# Reading a Binding Interface One Substitution at a Time: An Antibody Fv on a Plant Phosphotransfer Protein

The target is a histidine-containing phosphotransfer protein from cotton (Gossypium), possibly one domain of it. Proteins of this family relay phosphoryl groups in plant signalling. The binder is an antibody Fv, a VH paired with a VL.

Target sequence: MVGRTEHFVQLINSYCLDVESILAQLASSFDLPEVDFSKLAALAAEVTERSSRIGAEHVRLACVDLMRACEQMQKQKFLLALDWTKTEFTQTQNKLQVLVQMERRIMRLEAKQKI

Starting binder: VH: QVQLQQSDAELVKPGASVKISCKASGYNFTLFDMHWAKQKPEQGLEWIGYINIFNDKPKYNEKFKGKATLTADKSSSTAYMQLNSLTSEDSAVYFCKRGYLGHWGQGTTLTVSS VL: DIQMTQSPASLSVSVGETVTITCRASENIEEGLAWYQQKQGKSPQLLVYAASKLLDGVPSRFSGSGSGTQYSLKINSLQSEDFGSYYCQHLGNSPRTFGGGTRLEIK

Modelled complex:
């Protein structure tokens, strides 16, 4: 029972940390003198893949706009899509933290009942 | 829940400086730039600039270079705007805003009066 | 600098009317444009981003359109809560200037 909860928490924390890192890389890569849209598209595709694996559909859909902006080589569309992806990720992260806290509360209640 | 809580209204004399704060909660503070805007009574909005919280690099509207200084403290999740050499033209409501699409702070009224 | 020309500056209208507010950019802004509503004494609120994308929770009577240098915000069947000021902003190169605003007043 404890191992199941630790696995769930680990999956959520790993997703959140990895996506935060990728979003930071997207921002840094865009600040270069020459924008490499192929690199940006690859990073966006990685967020898409990780979001699909945990069912973060809103983040995945926002990344479609990122990849489209890269295909079209449109800087302003990319900036807006990146901000939207960060917004969707923030909402998803908050929901995932609620689930983590609910799971931890269930464990505490079960531990109290072991007597 | 995302919130941006700005410091209280200020009444100051010409020539003084003021530092307006914007405390963020409900999200990863370093993930988004913090923008600042000025609104004079019955006038439009002016974009002052932003600070990239991740790397602490500000960018300014040329009109506000030397007037405004944007900083941030990651440990307290708080962004700051300092306004120098105040004149009556600086009397306005100042807003912070998270990123391009995000929430706005409630505004801080600055009154510069002799 | 990219100049944003917003019109009209003010408009007196009745509930139920359809309103169109325009913004013209001095150069192509690639649909990098947002529309805000500001009610008296409040902070601005985002309505539309990327010229035409409606923020979740914004009533469908609002719509944005345009490309290149010409952009519009349309309000169909105006409601009493829609009165206030409206601003466009380009979100591209610095400075990220606002339009001059449109005050929407009850007739």
């Amino acid at each position: 029972m404890v191992g199941r909860t630790e696995h769930f928490v680990q999956l959520i924390n790993s997703y959140c940390l990895d996506v935060e890192s990728i979003l930071a890389q997207l921002a840094s890569s865009f600040d270069l003198p020459e924008v490499d849209f192929s690199k940006l598209a690859a990073l966006a595709a990685e967020v898409t893949e990780r979001s699909s694996r945990i069912g973060a559909e809103h983040v995945r859909l926002a990344c479609v706009d990122l990849m489209r902006a890269c295909e079209q080589m449109q800087k302003q569309k990319f900036l807006l899509a990146l901000d939207w992806t960060k917004t969707e990720f923030t909402q998803t992260q908050n929901k995932l933290q609620v689930l983590v806290q609910m799971e931890r509360r269930i464990m505490r209640l079960e531990a109290k009942q072991k007597i | 829940q995302v919130q941006l809580q700005q410091s209280d209204a200020e009444l100051v004399k010409p020539g003084a400086s003021v530092k307006i704060s914007c405390k963020a909660s409900g999200y990863n503070f370093t993930l988004f730039d913090m923008h600042w805007a000025k609104q004079k009574p019955e006038q439009g909005l002016e974009w002052i600039g932003y600070i990239n919280i991740f790397n602490d690099k500000p960018k300014y509207n040329e009109k506000f270079k030397g007037k405004a200084t944007l900083t941030a403290d990651k440990s307290s999740s708080t962004a700051y705007m300092q306004l120098n050499s105040l004149t009556s033209e600086d009397s306005a409501v100042y807003f912070c805003k998270r990123g391009y699409l995000g929430h706005w702070g409630q505004g801080t009224t600055l009154t510069v009066s002799s | 600098d990219i100049q944003m020309t917003q019109s009209p500056a003010s408009l007196s209208v009745s509930v139920g009317e359809t309103v169109t507010i325009t913004c013209r950019a001095s150069e192509n802004i690639e649909e990098g444009l947002a529309w805000y509503q500001q009610k008296q004494g409040k902070s601005p609120q985002l309505l539309v981003y990327a010229a035409s994308k409606l923020l979740d929770g914004v009533p469908s009577r609002f719509s944005g359109s345009g490309s290149g240098t010409q952009y519009s915000l349309k309000i169909n069947s105006l409601q009493s809560e829609d009165f206030g000021s409206y601003y466009c902003q380009h979100l591209g190169n610095s400075p990220r200037t606002f339009g001059g605003g449109t005050r929407l007043e009850i007739k």

Residues are numbered sequentially along each chain shown, so these are not standard antibody numbers. Structures and outcomes alike are computed by a model; nothing here is measured at the bench.

The site is a helical surface. Greasy target residues such as Leu23, Ala24, Leu79, Leu80 and Trp84 lie among charged ones, notably Asp65, Lys77, Asp83 and Lys86. In the starting model, VH brings Asn28, Leu31 and Phe32 from CDR-H1, Phe54 from CDR-H2, and Tyr100 and Leu101 from CDR-H3. VL brings Glu30 and Glu31 from CDR-L1, Lys53 from CDR-L2 and Leu91 from CDR-L3. Glu31 forms a salt bridge with target Lys77, and Lys53 forms one with target Asp65.

Each trial makes one substitution in the template, the best design so far. A substitution is carried forward only if the prediction improves.

## 1. VH phenylalanine 54 to arginine

Record for phenylalanine 54 to arginine, in CDR-H2. Predicted outcome: a large gain of affinity. The arginine variant becomes the template.

In the starting design, the Phe54 ring rests against target Ala24. Arg54 makes only slight contact, with target Ala27 and Ser28, so the gain does not come from a richer set of contacts. One inference is that a polar side chain suits this thinly covered edge better than a greasy ring does.

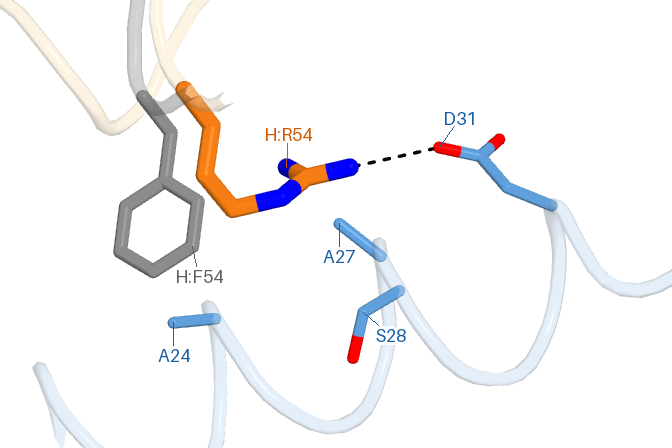
Close-up of VH phenylalanine 54 to arginine, with the old side chain in gray, the new one in orange and target residues Ala24, Ala27, Ser28 and Asp31 in blue. These views use one predicted model apiece and draw its polar contacts as dashes; the text goes by what most predictions agree on, which may be fewer bonds.

## 2. VL glycine 92 to tyrosine

What glycine 92 to tyrosine produces, where the target is concerned, is predicted to be essentially unaltered binding. The template stays as it was.

Gly92, in CDR-L3, only grazes target Gln76. Tyr92 lays a full side chain against that glutamine, and the backbone of neighbouring VL Leu91 gains a hydrogen bond to it. The added contacts bring no predicted benefit, and the model does not show why. Coverage alone is evidently not enough here.

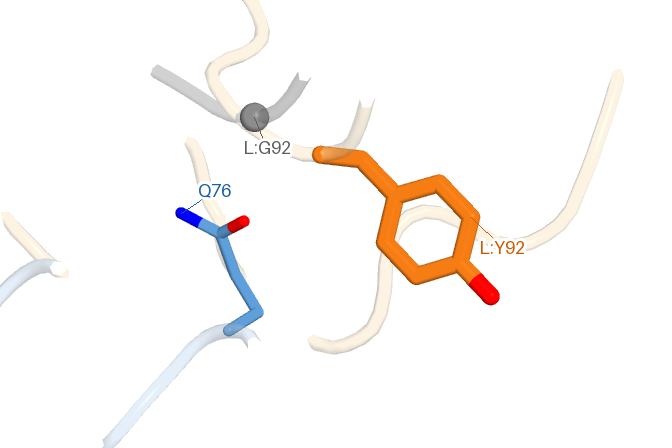
Close-up of VL glycine 92 to tyrosine, with target residue Gln76.

## 3. VH glycine 102 to tyrosine

With glycine 102 to tyrosine, the predicted hold of the binder on the target loosens. The template is kept.

Gly102, in CDR-H3, has only a marginal contact with target Asp83. Tyr102 reaches target Thr87 and hydrogen-bonds to target Gln91. Elsewhere, VL Glu30 comes against target Gln74, and VL Tyr49 gains a hydrogen bond to target Trp84. On paper the interface grows, yet the prediction worsens, so the contacts do not explain the result. The cost may lie in fitting a large side chain where there was none.

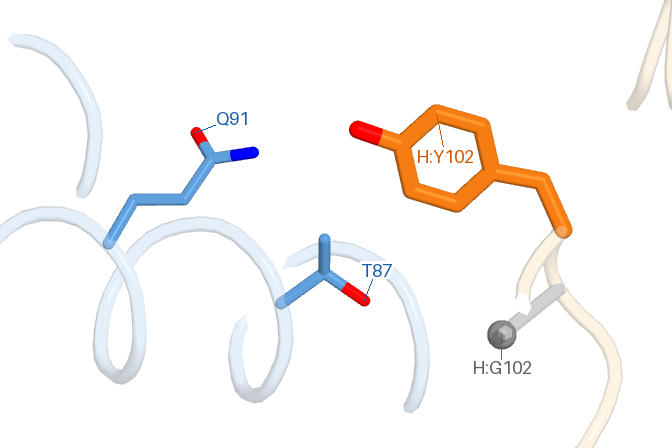
Close-up of VH glycine 102 to tyrosine, with target residues Thr87 and Gln91.

## 4. VH phenylalanine 32 to glycine

Due to phenylalanine 32 to glycine, the interaction is predicted to be severely undermined. The template does not change.

Phe32, in CDR-H1, lies against target Asp83 and Lys86 in the template. Glycine has no side chain to put there. The model also cannot place this variant on the target with confidence, so its new contacts cannot be read. The likely reason for the loss is the missing bulk of the ring.

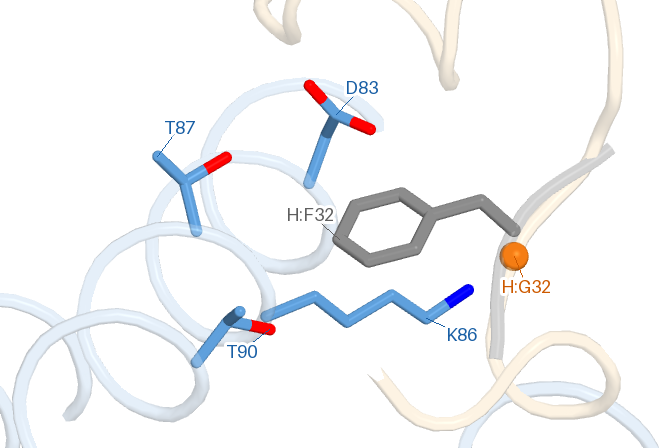
Close-up of VH phenylalanine 32 to glycine, with target residues Asp83, Lys86, Thr87 and Thr90.

## 5. VL glycine 32 to asparagine

For the glycine 32 to asparagine variant, predicted affinity for the target relative to the template stays about level. Glycine remains in the template.

Gly32, in CDR-L1, sits at the fringe of target Gln76 and Leu80. Asn32 touches the same two residues and adds Lys77, but all three contacts are slight. A small polar side chain is tolerated here, and it does not settle firmly against the target.

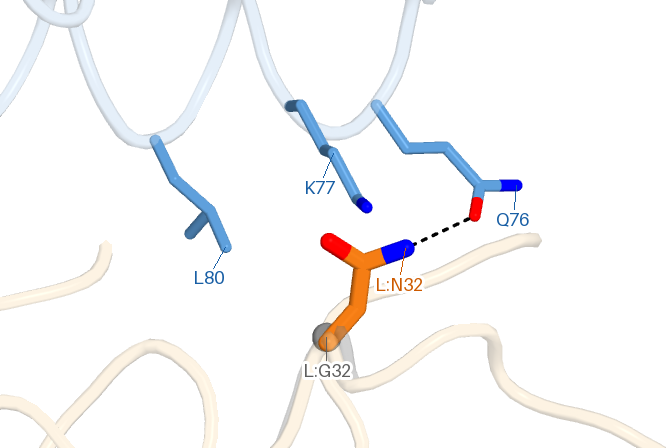
Close-up of VL glycine 32 to asparagine, with target residues Gln76, Lys77 and Leu80.

## 6. VH tyrosine 100 to leucine

Record for tyrosine 100 to leucine, in CDR-H3. Predicted outcome: a gain of affinity. Leu100 joins Arg54 in the template.

Tyr100 lies against target Leu79, Leu80 and Asp83, and its backbone hydrogen-bonds to Asp83. Leu100 keeps that backbone bond and the contacts with Leu79 and Asp83, but gives up Leu80. The contact list therefore shrinks slightly while the prediction improves. A compact, fully nonpolar side chain may simply suit the neighbouring leucine better, though the contacts do not prove it.

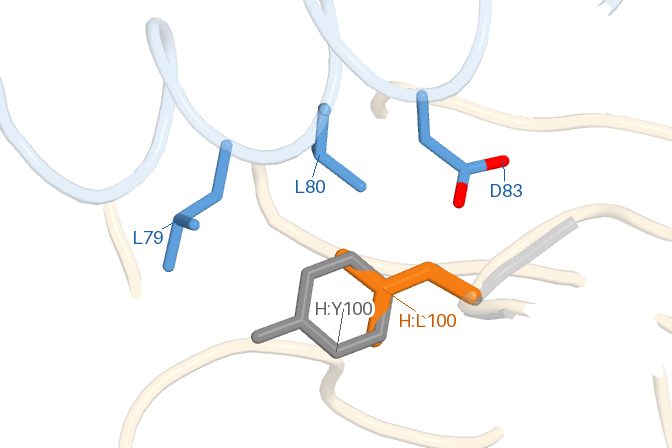
Close-up of VH tyrosine 100 to leucine, with target residues Leu79, Leu80 and Asp83.

## 7. VH asparagine 28 to threonine

What asparagine 28 to threonine produces, where the target is concerned, is predicted to be much the same binding. The template keeps its asparagine.

Asn28, in CDR-H1, hydrogen-bonds to target Glu20. Thr28 also hydrogen-bonds to Glu20 and rests more closely against it. Both side chains are small, polar and uncharged, which probably explains why one can stand in for the other.

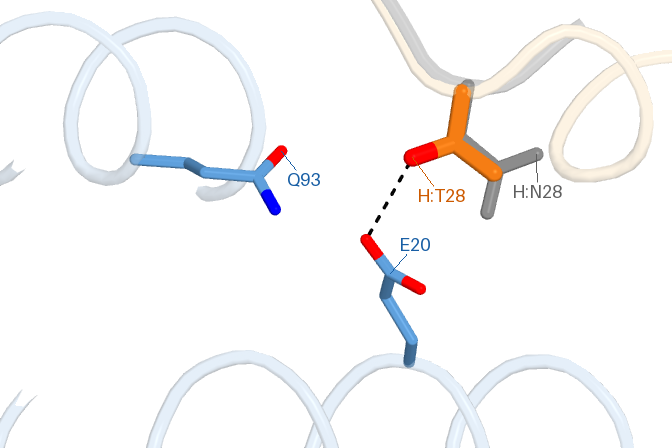
Close-up of VH asparagine 28 to threonine, with target residues Glu20 and Gln93.

## 8. VH leucine 31 to glycine

With leucine 31 to glycine, the hold of the binder on the target is predicted to loosen greatly. The template is unchanged.

Leu31, in CDR-H1, does two jobs: its side chain nestles against target Leu23 and Lys86, and its backbone hydrogen-bonds to Lys86. Gly31 keeps the backbone bond and loses the side-chain contacts. This comparison is unusually clean. It suggests that the nonpolar side chain matters a great deal and that the backbone bond cannot make up for it.

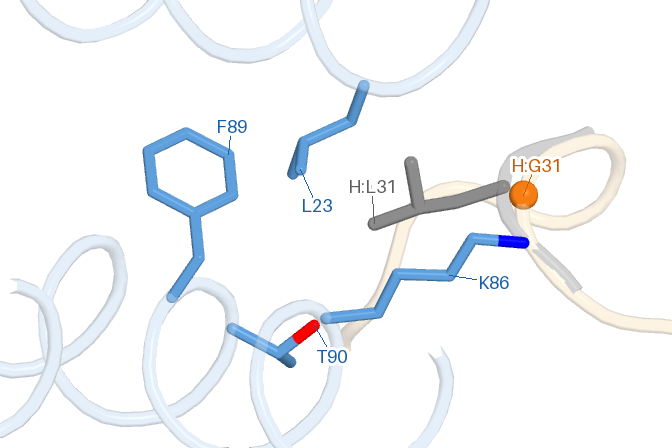
Close-up of VH leucine 31 to glycine, with target residues Leu23, Lys86, Phe89 and Thr90.

## 9. VH phenylalanine 32 to glutamate

Due to phenylalanine 32 to glutamate, the interaction is predicted to be severely undermined. Phe32 stays in the template.

Glu32 still lies against target Lys86, an oppositely charged partner, but it also brings a negative charge close to target Asp83. VH Asn52 gains a hydrogen bond to target Asp31, while the backbone of VH Gly26 loses its bond to target Asn94. Repulsion from Asp83 may contribute. Since glycine at this position also fares far worse, losing the aromatic ring may be damaging enough by itself.

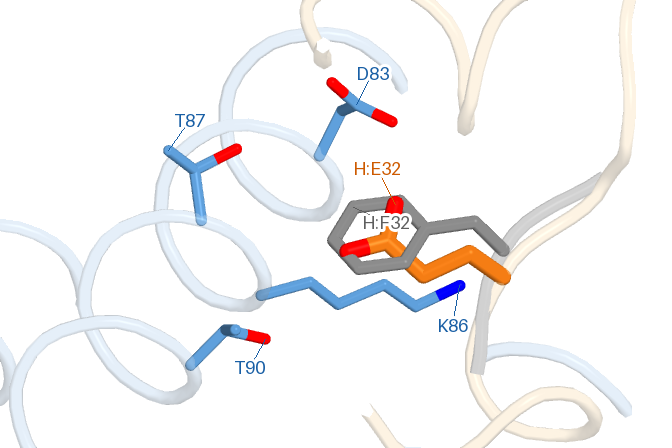
Close-up of VH phenylalanine 32 to glutamate, with target residues Asp83, Lys86, Thr87 and Thr90.

## 10. VH leucine 101 to proline

For the leucine 101 to proline variant, predicted affinity for the target relative to the template falls steeply. The template keeps Leu101.

Leu101, in CDR-H3, touches target Leu80, Asp83 and Trp84, and its backbone hydrogen-bonds to Asp83. Pro101 meets target Thr87 instead. VH Leu100 loses both its contact with Leu79 and its backbone bond to Asp83, and VH Gly26 loses its backbone bond to Asn94. The one gain elsewhere is a hydrogen bond from VL Tyr49 to the backbone of target Leu80. Proline's rigid ring probably forces the loop into another shape, which would fit losses that spread beyond the substituted residue.

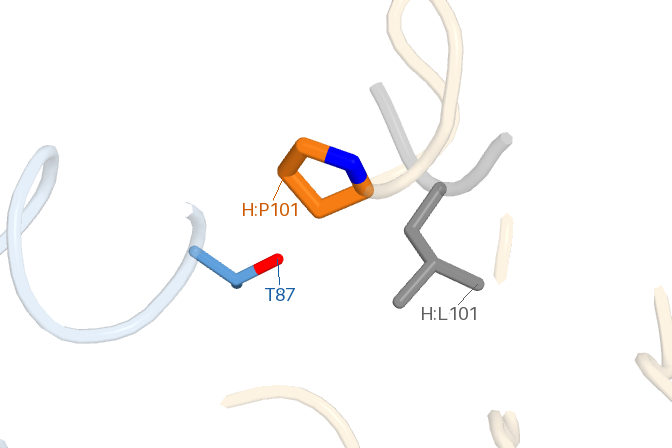
Close-up of VH leucine 101 to proline, with the old binder laid onto the new pose and target residue Thr87 shown.

## 11. VH glycine 99 to isoleucine

Record for glycine 99 to isoleucine, in CDR-H3. Predicted outcome: a large loss of affinity. The template stands.

Gly99 has only a slight contact with target Asp83, so little direct binding is at stake. With Ile99, however, the model finds no placement on the target that it trusts, and there are no new contacts to interpret. A branched, bulky side chain may be more than this spot can accommodate.

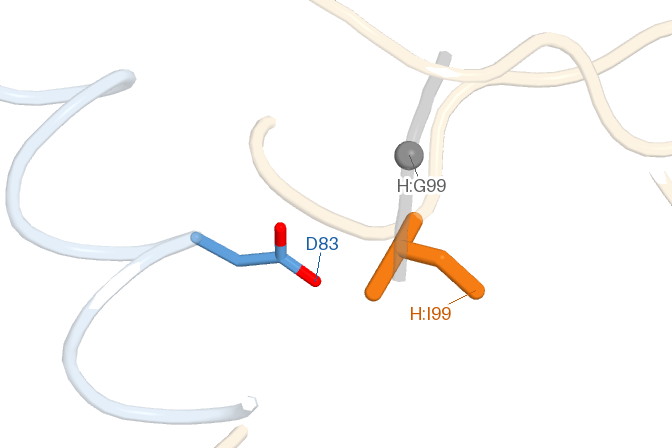
Close-up of VH glycine 99 to isoleucine, with target residue Asp83.

## 12. VH glycine 26 to leucine

What glycine 26 to leucine produces, where the target is concerned, is predicted to be practically unaltered binding. Gly26 remains in the template.

Gly26, in CDR-H1, contributes through its backbone, which hydrogen-bonds to target Asn94. Leu26 makes the same backbone bond, and its new side chain adds no target contact. The level result fits a position where the side chain is largely a bystander.

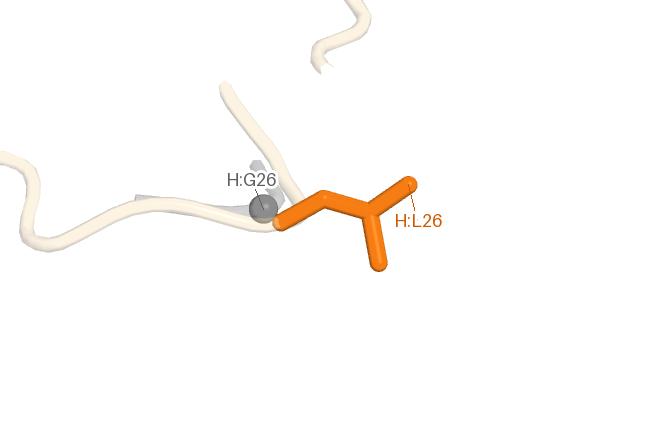
Close-up of VH glycine 26 to leucine, where no target residue is close enough to be drawn.

## 13. VL arginine 96 to phenylalanine

With arginine 96 to phenylalanine, the predicted hold of the binder on the target is about unchanged. The template keeps arginine.

Arg96, in CDR-L3, only brushes target Leu79. Phe96 makes no lasting contact with the target at all. Little was there to lose, which probably accounts for the flat result.

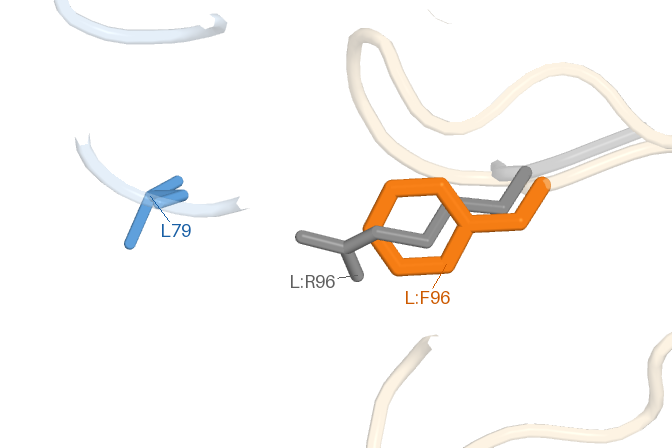
Close-up of VL arginine 96 to phenylalanine, with target residue Leu79.

## 14. VL arginine 96 to tyrosine

Due to arginine 96 to tyrosine, the interaction is, by prediction, neither helped nor harmed to any real degree. The template again keeps arginine.

Tyr96 adds a polar hydroxyl to the ring just described, and it too fails to hold a steady contact with the target. The slight touch on Leu79 disappears as before. Charge, ring and hydroxyl all seem to matter little at this position.

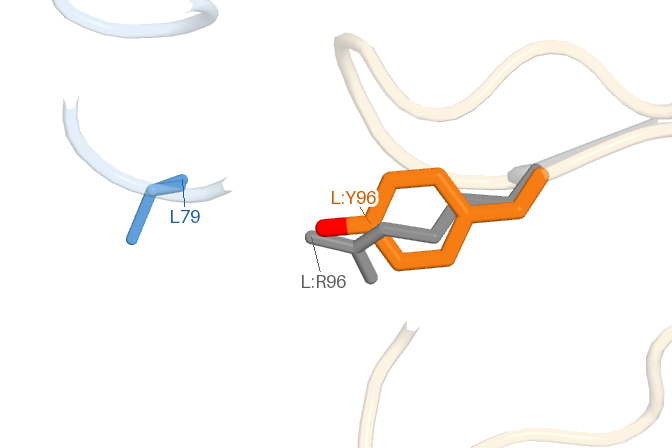
Close-up of VL arginine 96 to tyrosine, with target residue Leu79.

## 15. VL glycine 32 to valine

For the glycine 32 to valine variant, predicted affinity for the target relative to the template rises. Val32 enters the template beside VH Arg54 and Leu100.

Where Gly32 only skims target Gln76 and Leu80, Val32 sits firmly against Gln76, Lys77 and Leu80. In the same model, VH Phe32 also reaches target Thr87, and VL Asn93 gains a hydrogen bond to Gln76. Asparagine at this position touches the same three residues only lightly, so a compact nonpolar side chain appears to be the better match.

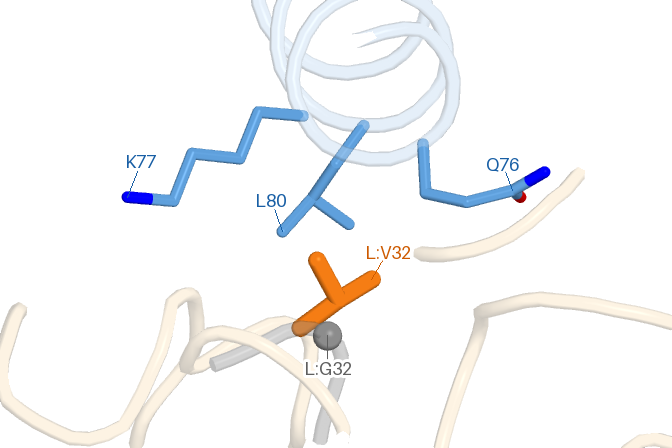
Close-up of VL glycine 32 to valine, with target residues Gln76, Lys77 and Leu80.

## 16. VL valine 32 to phenylalanine

Record for valine 32 to phenylalanine, in CDR-L1. Predicted outcome: a loss of affinity. The template keeps valine.

Phe32 stays against target Gln76 and Lys77 but loses Leu80. Around it, VL Glu31 loses its salt bridge with Lys77, and VL Leu91 loses its contact with Leu80. Both side chains are nonpolar, so size is the likelier problem: the larger ring may crowd out neighbours that were already well placed.

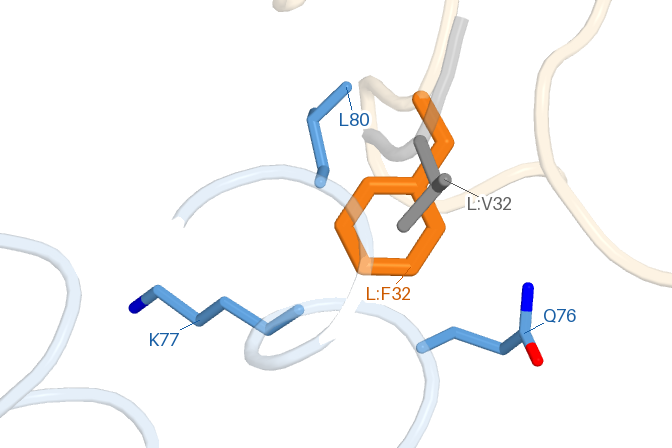
Close-up of VL valine 32 to phenylalanine, with target residues Gln76, Lys77 and Leu80.

## 17. VH arginine 54 to glutamine

What arginine 54 to glutamine produces, where the target is concerned, is predicted to be nearly identical binding. Arg54 is retained.

In the current template, Arg54 lightly touches target Ala24 and Ala27. Gln54 lightly touches Ala24 alone. Removing the positive charge costs nothing noticeable, which suggests that polarity, more than charge, is what suits this edge.

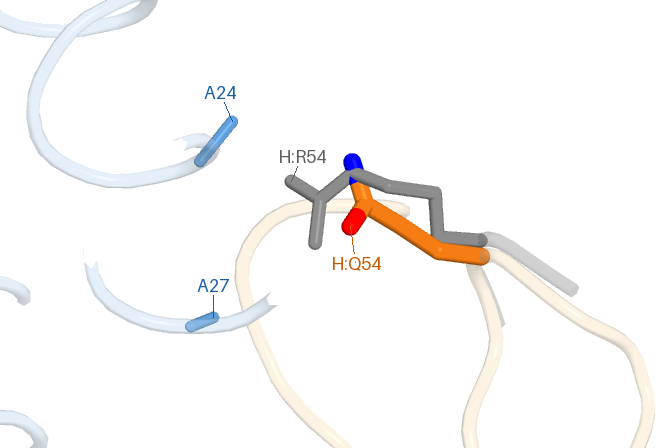
Close-up of VH arginine 54 to glutamine, with target residues Ala24 and Ala27.

## The final design

The best design overall is the template left after the last trial. It carries VH phenylalanine 54 to arginine, VH tyrosine 100 to leucine and VL glycine 32 to valine, and its predicted affinity is far better than that of the start.

Final binder: VH: QVQLQQSDAELVKPGASVKISCKASGYNFTLFDMHWAKQKPEQGLEWIGYINIRNDKPKYNEKFKGKATLTADKSSSTAYMQLNSLTSEDSAVYFCKRGLLGHWGQGTTLTVSS VL: DIQMTQSPASLSVSVGETVTITCRASENIEEVLAWYQQKQGKSPQLLVYAASKLLDGVPSRFSGSGSGTQYSLKINSLQSEDFGSYYCQHLGNSPRTFGGGTRLEIK

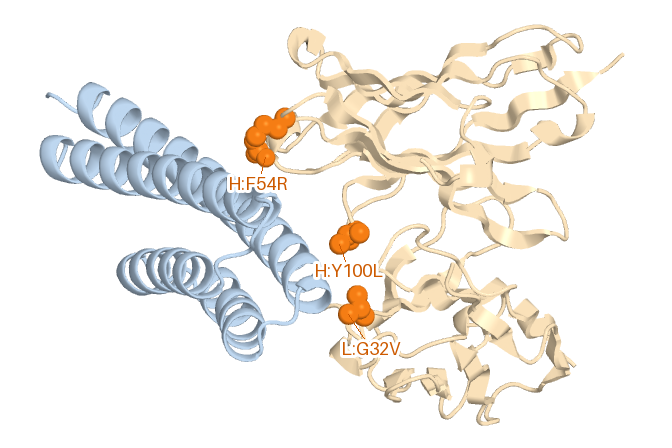
The whole final complex, with the target in pale blue, the binder in pale orange and the side chains that differ from the start as orange spheres.

## What this target wants from a binder

The predictions favor a nonpolar core on VH. Leu31 should keep its greasy side chain against Leu23 and Lys86 of the target. Phe32 should keep its ring near Asp83 and Lys86, since neither glycine nor glutamate replaces it. In CDR-H3, leucine is favored over tyrosine at position 100, and Leu101 should not become proline. Glycine is the safer choice at 99 and 102, where the one larger residue tried at each does harm.

On VL, position 32 favors a compact nonpolar side chain facing Gln76, Lys77 and Leu80. Valine does better than glycine, asparagine gains nothing, and phenylalanine is too much.

At the edge, VH position 54 favors a polar residue, with arginine and glutamine about equal. VH 26 and 28 and VL 92 and 96 tolerate the changes tried, so they offer freedom but no demonstrated gain.

The salt bridges from VL Glu31 to Lys77 and from VL Lys53 to Asp65 persist in the final model. Neither residue is substituted in any trial, so keeping them is sensible but their worth is unproven. Above all, the predictions warn against counting contacts: tyrosine at VH 102 adds several and fares worse, while arginine at VH 54 makes only slight ones and fares far better.